# Varying an antibody Fv against a rubrerythrin-domain protein

The starting design is an antibody Fv that sits across helices and adjoining loops of a rubrerythrin diiron-binding domain-containing protein from Thermoprotei. Every structure and change in binding described here is a computed prediction, not a measurement.

Target sequence: MSLSAVLGLGLRCCKEFEELTGRLYEGLSLRVEDPFTSLVLKWLSLESYNHAKLMESLYSVLNLDVVPERSCRDLIGRAWVTVEELLNNLNSDVDLMKYLESLGFIEGFVGEETYSKFLYSLIKDSIGRLSTTLITEILSEVIEEEKYHEKLVKSLINYLSSK

Starting design: VH: EVQLVESGAEVKKPGSSVKVSCKASGGTFRDYAFSWVRQAPGQGLEWMGRIITIYDLARYAQKFQGRVTITADESTSTAYMELSSLRSEDTAVYYCARTPLFSFNYGFDYWGQGTTVTVSS VL: QSALTQPASVSGSLGQSVTISCTGTSSDVGRYGYVSWYQQHPGKAPNLMIYDTNRASGVSNRFSGSKSGNTASLTISGLQAEDEADYYCSSRTWDNERVFGGGTKLTVL

Modelled complex:
Amino acid sequence: MSLSAVLGLGLRCCKEFEELTGRLYEGLSLRVEDPFTSLVLKWLSLESYNHAKLMESLYSVLNLDVVPERSCRDLIGRAWVTVEELLNNLNSDVDLMKYLESLGFIEGFVGEETYSKFLYSLIKDSIGRLSTTLITEILSEVIEEEKYHEKLVKSLINYLSSK
Amino acid sequence: EVQLVESGAEVKKPGSSVKVSCKASGGTFRDYAFSWVRQAPGQGLEWMGRIITIYDLARYAQKFQGRVTITADESTSTAYMELSSLRSEDTAVYYCARTPLFSFNYGFDYWGQGTTVTVSS
Amino acid sequence: QSALTQPASVSGSLGQSVTISCTGTSSDVGRYGYVSWYQQHPGKAPNLMIYDTNRASGVSNRFSGSKSGNTASLTISGLQAEDEADYYCSSRTWDNERVFGGGTKLTVL
Repeated sequence: MSLSAVLGLGLRCCKEFEELTGRLYEGLSLRVEDPFTSLVLKWLSLESYNHAKLMESLYSVLNLDVVPERSCRDLIGRAWVTVEELLNNLNSDVDLMKYLESLGFIEGFVGEETYSKFLYSLIKDSIGRLSTTLITEILSEVIEEEKYHEKLVKSLINYLSSK
Repeated sequence: EVQLVESGAEVKKPGSSVKVSCKASGGTFRDYAFSWVRQAPGQGLEWMGRIITIYDLARYAQKFQGRVTITADESTSTAYMELSSLRSEDTAVYYCARTPLFSFNYGFDYWGQGTTVTVSS
Repeated sequence: QSALTQPASVSGSLGQSVTISCTGTSSDVGRYGYVSWYQQHPGKAPNLMIYDTNRASGVSNRFSGSKSGNTASLTISGLQAEDEADYYCSSRTWDNERVFGGGTKLTVL
């Protein structure tokens, strides 16, 4: 698999995972009666969808090789399965705190394992001189935003624990 | 056992006010929002507003803004709804109902028995 | 407007199935809203039956909820005499408002 195709797979899978996470935050925000918890969850949902759209746009702009059929679920692994299970169980009596603890882990995973260690490195190595400057700056900002999302989820956990 | 017990029936004159109580038992009062829903004779259900007890934060349906006040007293586990400037069309059964704040069950899972308020000359 | 539309009445025979619709917009029934269903017998308080597609505790599996586009549906299979009641949908909207449909009277023939 070419480096271009590996990058394309990475961008596609980040987009899909951000969409899945965005749907989970959206679903949570609509099901929680507390308006402040709901507001923060709506914020996180919109941030996830924004990141997904950015990954889709990067894929389009970069005009990458056709990506072989590969499972993003298998590539991302446990983090994907976790979000998928949480999303499928939104219509049950599952504890909100359990959801938030899992999402805190997911936000840390996305920022560190997905964007920083994998996607950023691939873009830096594969795009060449012109694209590296602006695109790597954009990804650096996304990585920082994922850190803020993790902190925000932890702040929600602390808020719900202290009340 | 969860139970919402409302105050008794009221007969009121136009222009006066009514205050209905809703005493909650069988749960932790501050974990819930308490809504007031009314039903005029032969009519449907109409949401009036709610209070989020832990924040003492009320929100009212636009139709009732300015006439309704919803409060809560955590020490007695009681929510209150006061409707002022009563008119004959305010004749209805007034229900309290609760919703968990921090779970995914967003429905009105328990209801009071209803309080009949009659507004007549 | 966030008005929810229900049929005024529906009827069905014992043992049959009926479906009650609740139509709104994307903000109250569709993608950004969530619906719950209530049964009300004459002279009684409403009782939660369904929230989204989940049955409330103790509700028979003859009751099910579904959604397609901006229409939510309550389906009652194996109709029994005690199912004769008024049924209301209620929406939890994107902006945390609450609205009720006009109600549907179910008659069991």

Numbering runs sequentially along each chain, without an antibody scheme. Antibody residues are marked heavy or light, and unmarked residues belong to the target.

Target Glu33 lies at the centre, forming salt bridges with heavy Arg50, light Arg92 and light Arg98. The heavy chain covers the neighbouring stretch from Asp34 to Phe36 and sets heavy Phe104 against a hydrophobic patch that includes Leu28, Leu96 and Tyr99. The light chain lies along the helix carrying Glu26, Leu30 and Arg31. This design is the current lead at the outset, and each step is built on and compared with the lead of the moment.

## Step 1

Heavy Tyr55→Phe, heavy Phe102→Ile and light Tyr34→Gly are together predicted to weaken binding greatly. In the lead, heavy Tyr55 hydrogen-bonds to Asp34 and Tyr159, heavy Phe102 rests against Asp34, Leu160 and Lys163, and light Tyr34 covers Leu30 and Arg31. Losing a hydroxyl and two rings may be too much, but the variant cannot be placed reliably and no single change can be blamed.

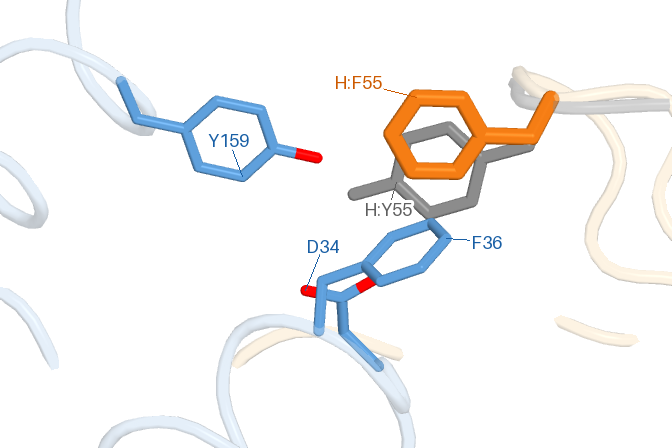
Heavy Tyr55→Phe is laid onto the earlier pose, with the old side chain gray, the new one orange and target Asp34, Phe36 and Tyr159 blue. These views use one predicted model apiece and draw its polar contacts as dashes; some don't hold up in repeat predictions, and the text doesn't count them.

## Step 2

Combining heavy Leu57→Ile, heavy Phe104→Leu and light Arg98→Trp is predicted to be very harmful. The original residues touch Phe36, fill the hydrophobic patch and pair with Glu33, respectively. Trading a salt bridge for a bulky neutral ring is one plausible cost, although no dependable pose emerges to confirm it.

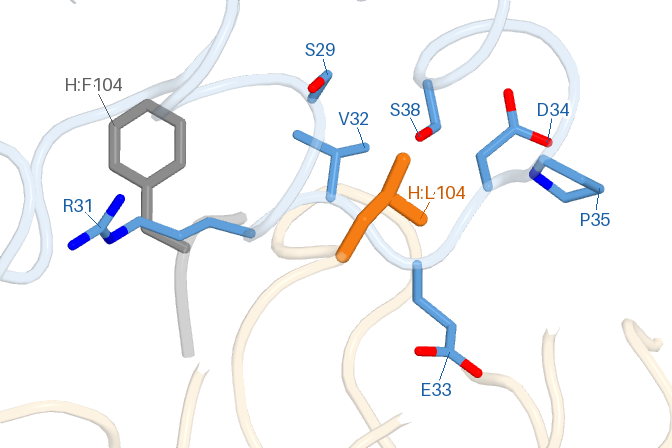
Heavy Phe104→Leu is overlaid on the earlier pose, with target residues including Arg31, Val32 and Glu33.

## Step 3

With heavy Phe104→Leu, light Thr53→Ser and light Asn54→Thr, predicted binding diminishes sharply. Light Asn54 hydrogen-bonds to the backbone of Asn91 in the lead, and light Thr53 grazes the same residue. Shorter side chains may fail to reach that loop or fill the hydrophobic patch, but the new contacts are uncertain.

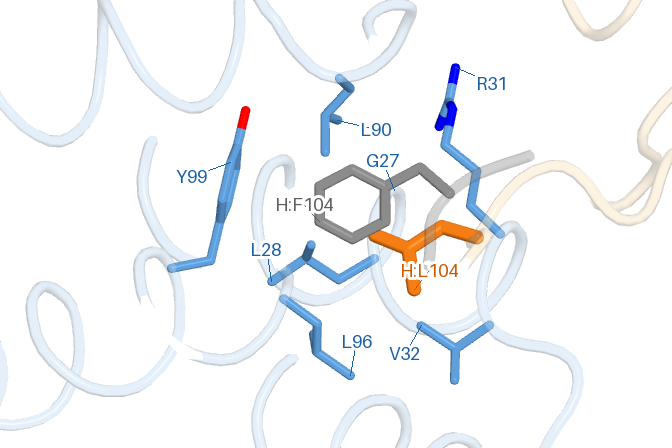
Heavy Phe104→Leu is overlaid on the earlier pose near target Leu28, Val32, Leu96 and Tyr99.

## Step 4

Heavy Thr99→Arg, heavy Leu101→Lys and heavy Phe104→Val are predicted to weaken binding severely. In the lead, heavy Thr99 and heavy Leu101 lie against Glu33, and the latter pairs its backbone with that of Asp34. Positive charges might seem to suit these acids, yet the variant finds no convincing pose. Perhaps the long side chains disturb CDR-H3, or valine underfills the patch.

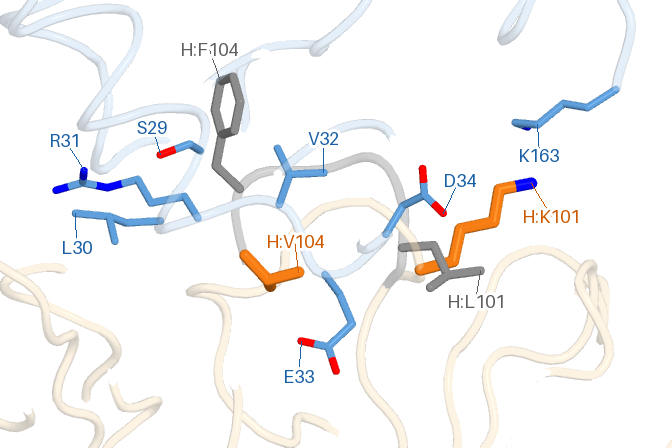
Heavy Phe104→Val and heavy Leu101→Lys are overlaid on the earlier pose beside target Arg31, Glu33, Asp34 and Lys163.

## Step 5

Light Tyr32→Leu is predicted to strengthen binding, and this variant becomes the current lead. The tyrosine rests only on Glu26, whereas the leucine also reaches Arg23 and its backbone hydrogen-bonds to target Arg31. Light Trp94 gains contact with Glu26, although light Arg31, light Tyr34 and light Arg92 give up hydrogen bonds. The smaller side chain probably lets CDR-L1 settle better against the helix.

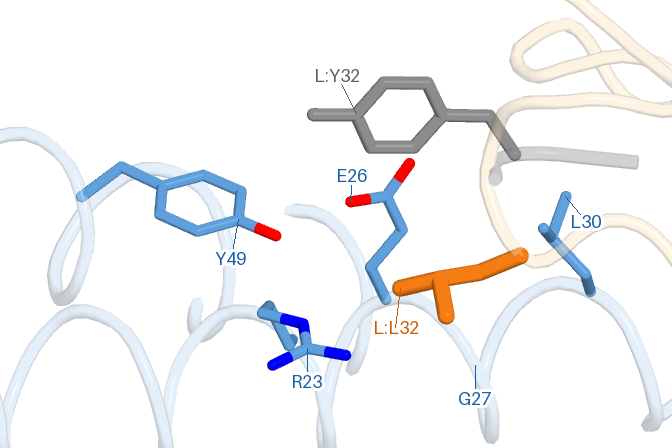
Light Tyr32→Leu is shown near target Arg23, Glu26 and Gly27, with the old binder laid onto the new pose.

## Step 6

Heavy Arg50→Pro, heavy Tyr55→Ile and light Asn96→Ser are predicted to do great harm. Proline cannot keep the salt bridge to Glu33, nor isoleucine the hydrogen bonds to Asp34 and Tyr159. Light Asn96 only brushes Ser38 and Lys42, so the heavy changes are the likelier culprits, though the variant has no reliable placement.

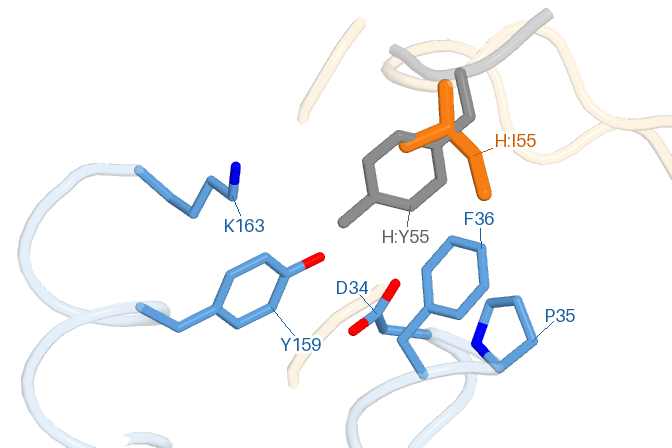
Heavy Tyr55→Ile is overlaid on the earlier pose among target Asp34, Pro35, Phe36 and Tyr159.

## Step 7

Light Tyr34→Lys, light Asp52→Gln and light Thr53→Phe are predicted to diminish binding. The lysine hydrogen-bonds to the backbone of Leu30 and the phenylalanine leans on Asn91, but the glutamine gives up the salt bridge to target Arg31. Heavy Arg50 also loses Glu33, while heavy Asp31 picks up Lys163. The losses apparently outweigh the gains, and the lead stands.

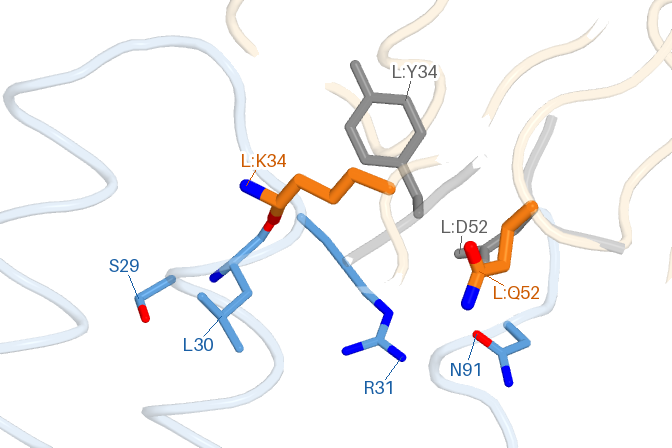
Light Tyr34→Lys and light Asp52→Gln are shown by target Leu30, Arg31 and Asn91, with the old binder laid onto the new pose.

## Step 8

On its own, heavy Tyr55→Trp is predicted to weaken binding drastically. The tyrosine lies against Asp34 and Phe36 while hydrogen-bonding to Asp34 and Tyr159. The tryptophan variant gives no trustworthy pose, presumably because the indole is too large and lacks the hydroxyl. Being aromatic does not seem to be enough here.

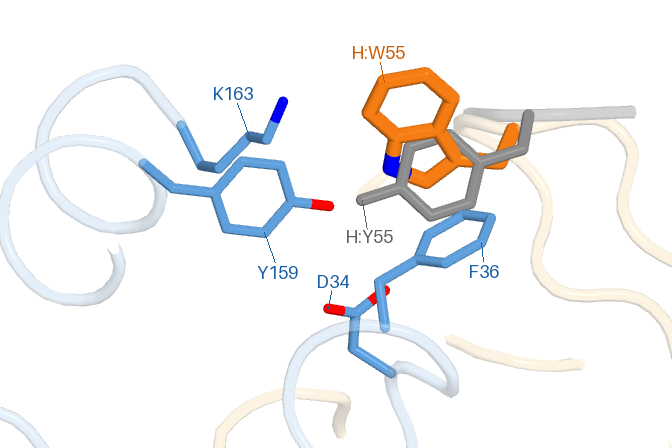
Heavy Tyr55→Trp is overlaid on the earlier pose beside target Asp34, Phe36, Tyr159 and Lys163.

## Step 9

Pairing heavy Tyr55→Leu with light Arg31→Lys is predicted to be very harmful. Lysine could in principle keep the arginine's salt bridge to Glu26, whereas leucine cannot supply the tyrosine's hydrogen bonds. The pose is unresolved, but in view of step 8, suspicion falls mainly on the heavy change.

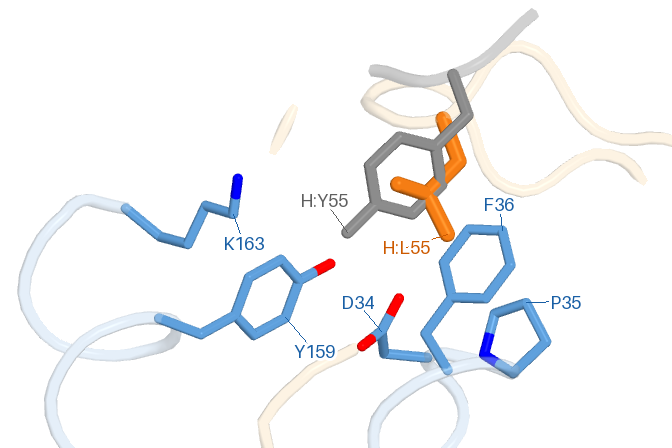
Heavy Tyr55→Leu is overlaid on the earlier pose near target Asp34, Pro35, Phe36 and Tyr159.

## Step 10

Heavy Pro100→Arg and light Arg31→Gly are predicted to boost binding, and both pass into the current lead. The contacts explain little: heavy position 100 only skims Glu33 before and after, the glycine drops the salt bridge to Glu26, and heavy Tyr55 gains contact with Pro35. Extra backbone freedom in either loop may contribute.

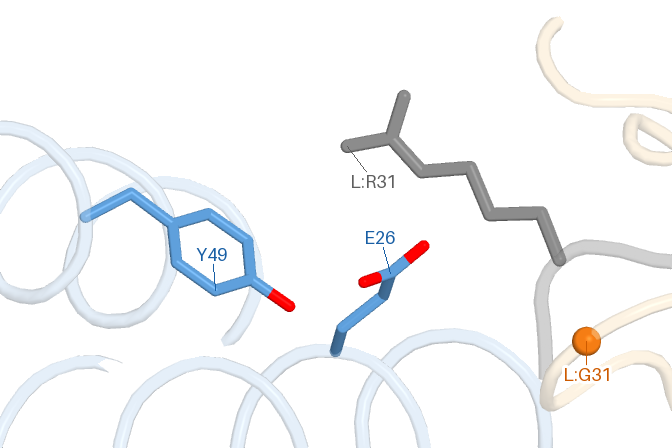
Light Arg31→Gly is shown with target Glu26 and Tyr49.

## Step 11

Light Asp52→Asn is predicted to be harmless but no help, so the lead stays. The amide exchanges the salt bridge to target Arg31 for a hydrogen bond to Asn91. Heavy Tyr106 gains Asp93, while heavy Tyr55 loses its packing against Asp34 and Pro35. It looks like an even trade.

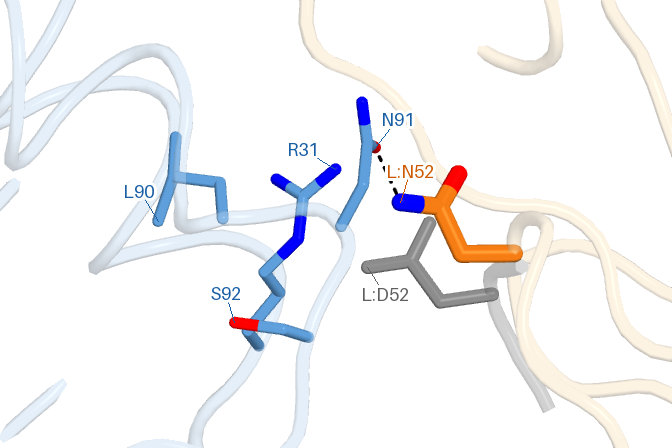
Light Asp52→Asn is shown with target Arg31, Leu90, Asn91 and Ser92.

## Step 12

After heavy Phe104→Leu and heavy Asn105→Asp, predicted binding is about the same, and neither change is kept. The leucine holds Leu96 and Tyr99 but no longer reaches Leu28, Arg31 or Val94. The aspartate lies against target Arg31 and pairs backbones with it, though its charge comes close to Glu33. Leucine is thus tolerated in this setting, which cautions against blaming it alone for steps 2 and 3.

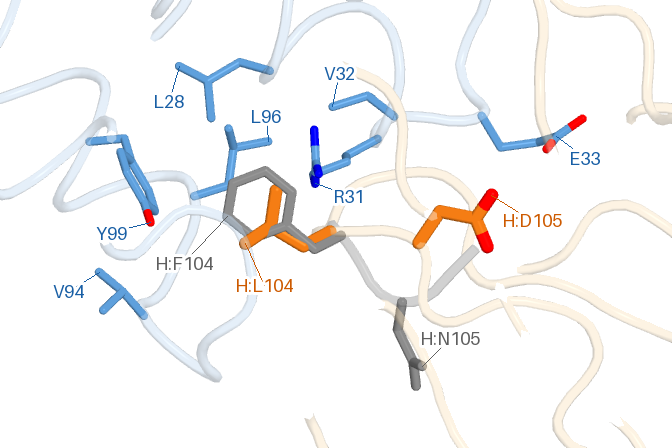
Heavy Phe104→Leu and heavy Asn105→Asp are shown with target Leu28, Arg31, Glu33, Leu96 and Tyr99.

## Step 13

Heavy Asn105→Asp alone is predicted to leave binding essentially unchanged and is not retained. Where the asparagine grazes target Arg31, the aspartate again makes the backbone hydrogen bond, possibly offset by repulsion from Glu33. Comparison with step 12 suggests that heavy Phe104→Leu costs little, at least beside this aspartate.

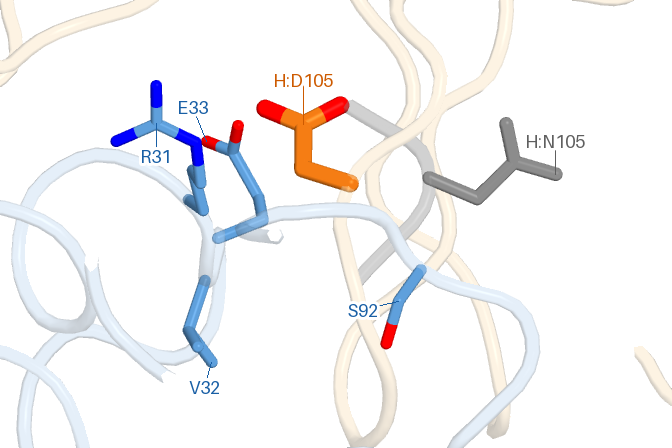
Heavy Asn105→Asp is shown with target Arg31, Val32, Glu33 and Ser92.

## Step 14

Heavy Thr53→Ser, light Gly31→Arg and light Asp52→Asn are predicted to be helpful, and the variant becomes the current lead. Light Asn52 gives up the salt bridge to target Arg31, stays against Asn91 and hydrogen-bonds to the backbone of Leu90. Neither the serine nor the restored arginine touches the target consistently. Since the asparagine alone is neutral in step 11, the gain seems to need one or both of them, perhaps through loop shape.

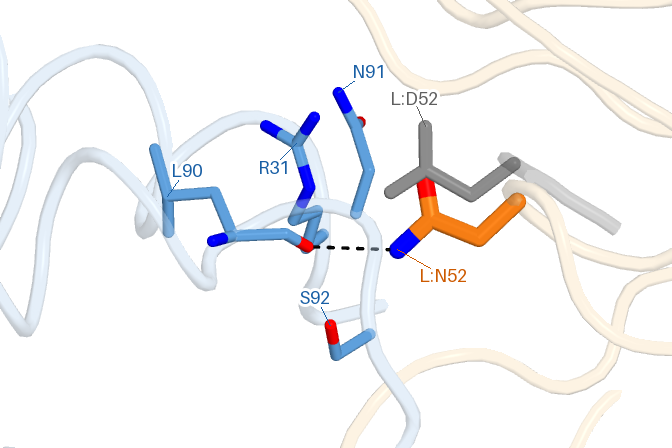
Light Asp52→Asn is shown beside target Arg31, Leu90, Asn91 and Ser92.

## Step 15

Heavy Ala33→Glu is predicted to diminish binding greatly. The alanine just reaches target Glu33, whereas the glutamate makes no lasting contact and the pose shifts. A larger, negative side chain probably both crowds and repels the target's carboxylate.

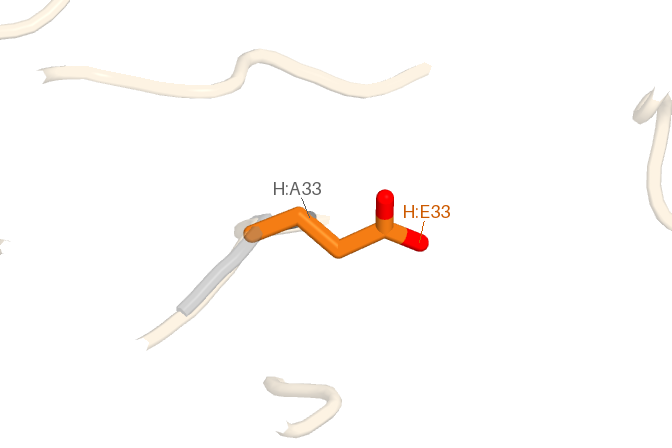
Heavy Ala33→Glu is shown with the old binder laid onto the new pose and no target residue near enough to draw.

## Step 16

Light Tyr34→Trp, light Arg92→Leu and light Trp94→Gln are predicted to be roughly neutral, leaving the lead in place. The new tryptophan stays on target Arg31 and hydrogen-bonds to the backbone of Leu30. The leucine forfeits hydrogen bonds to Ser29, Val32 and Ser38, and the glutamine loses Glu26, Lys42 and Leu46. New CDR-L2 contacts with Asn91 and Ser92 may compensate, but they do not fully explain why so much loss is tolerated.

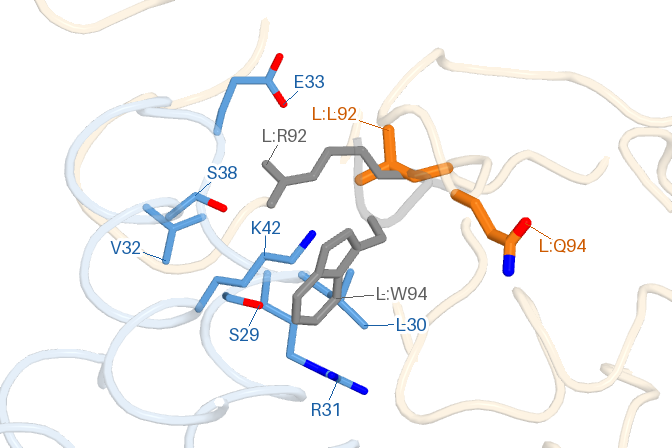
Light Arg92→Leu and light Trp94→Gln are shown with target Ser29, Leu30, Val32, Ser38 and Lys42.

## The final design

The best design is the lead from step 14, which is predicted to bind far more strongly than the start. It carries heavy Thr53→Ser, heavy Pro100→Arg, light Tyr32→Leu and light Asp52→Asn, with light position 31 back to arginine, and its interface is modelled with confidence.

Final design: VH: EVQLVESGAEVKKPGSSVKVSCKASGGTFRDYAFSWVRQAPGQGLEWMGRIISIYDLARYAQKFQGRVTITADESTSTAYMELSSLRSEDTAVYYCARTRLFSFNYGFDYWGQGTTVTVSS VL: QSALTQPASVSGSLGQSVTISCTGTSSDVGRLGYVSWYQQHPGKAPNLMIYNTNRASGVSNRFSGSKSGNTASLTISGLQAEDEADYYCSSRTWDNERVFGGGTKLTVL

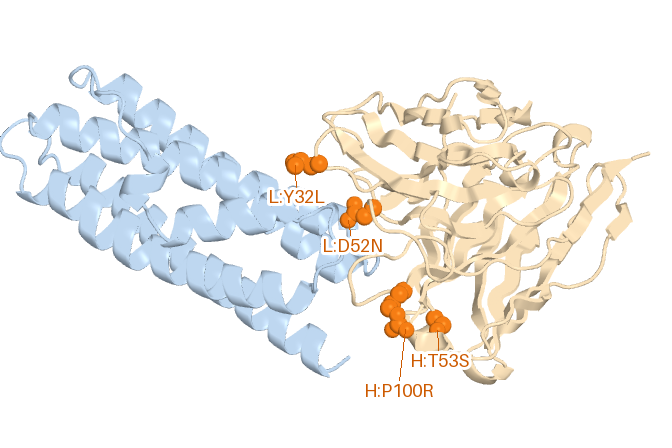
The whole final complex is shown with the target pale blue, the binder pale orange and the side chains that differ from the start as orange spheres.

## What this target wants

The predictions favor tyrosine at heavy position 55, with its ring against Pro35 and Phe36 and hydrogen bonds to Asp34 and Tyr159. Every variant replacing it fares much worse, although only tryptophan is tested alone. They also favor a hydrophobic CDR-H3: heavy Leu101 along Glu33 and Asp34, heavy Phe102 against Tyr159 and Leu160, and heavy Phe104 on Leu96 and Tyr99, where leucine can serve in at least one setting.

On the light chain, the models prefer leucine to tyrosine at position 32, facing Arg23 and Glu26, and accept aspartate or asparagine at position 52, beside Asn91. Every lead keeps an aromatic ring at light position 34 against target Arg31, and arginine at light position 98, the partner of Glu33. Light Arg92 and light Trp94 appear replaceable despite their extensive contacts, at least alongside light Trp34.

The predictions argue against glutamate at heavy position 33 and against disturbing several of the heavy chain's contacts at once. They favor keeping its hold on the stretch from Glu33 to Phe36 intact while adjusting the fit around it.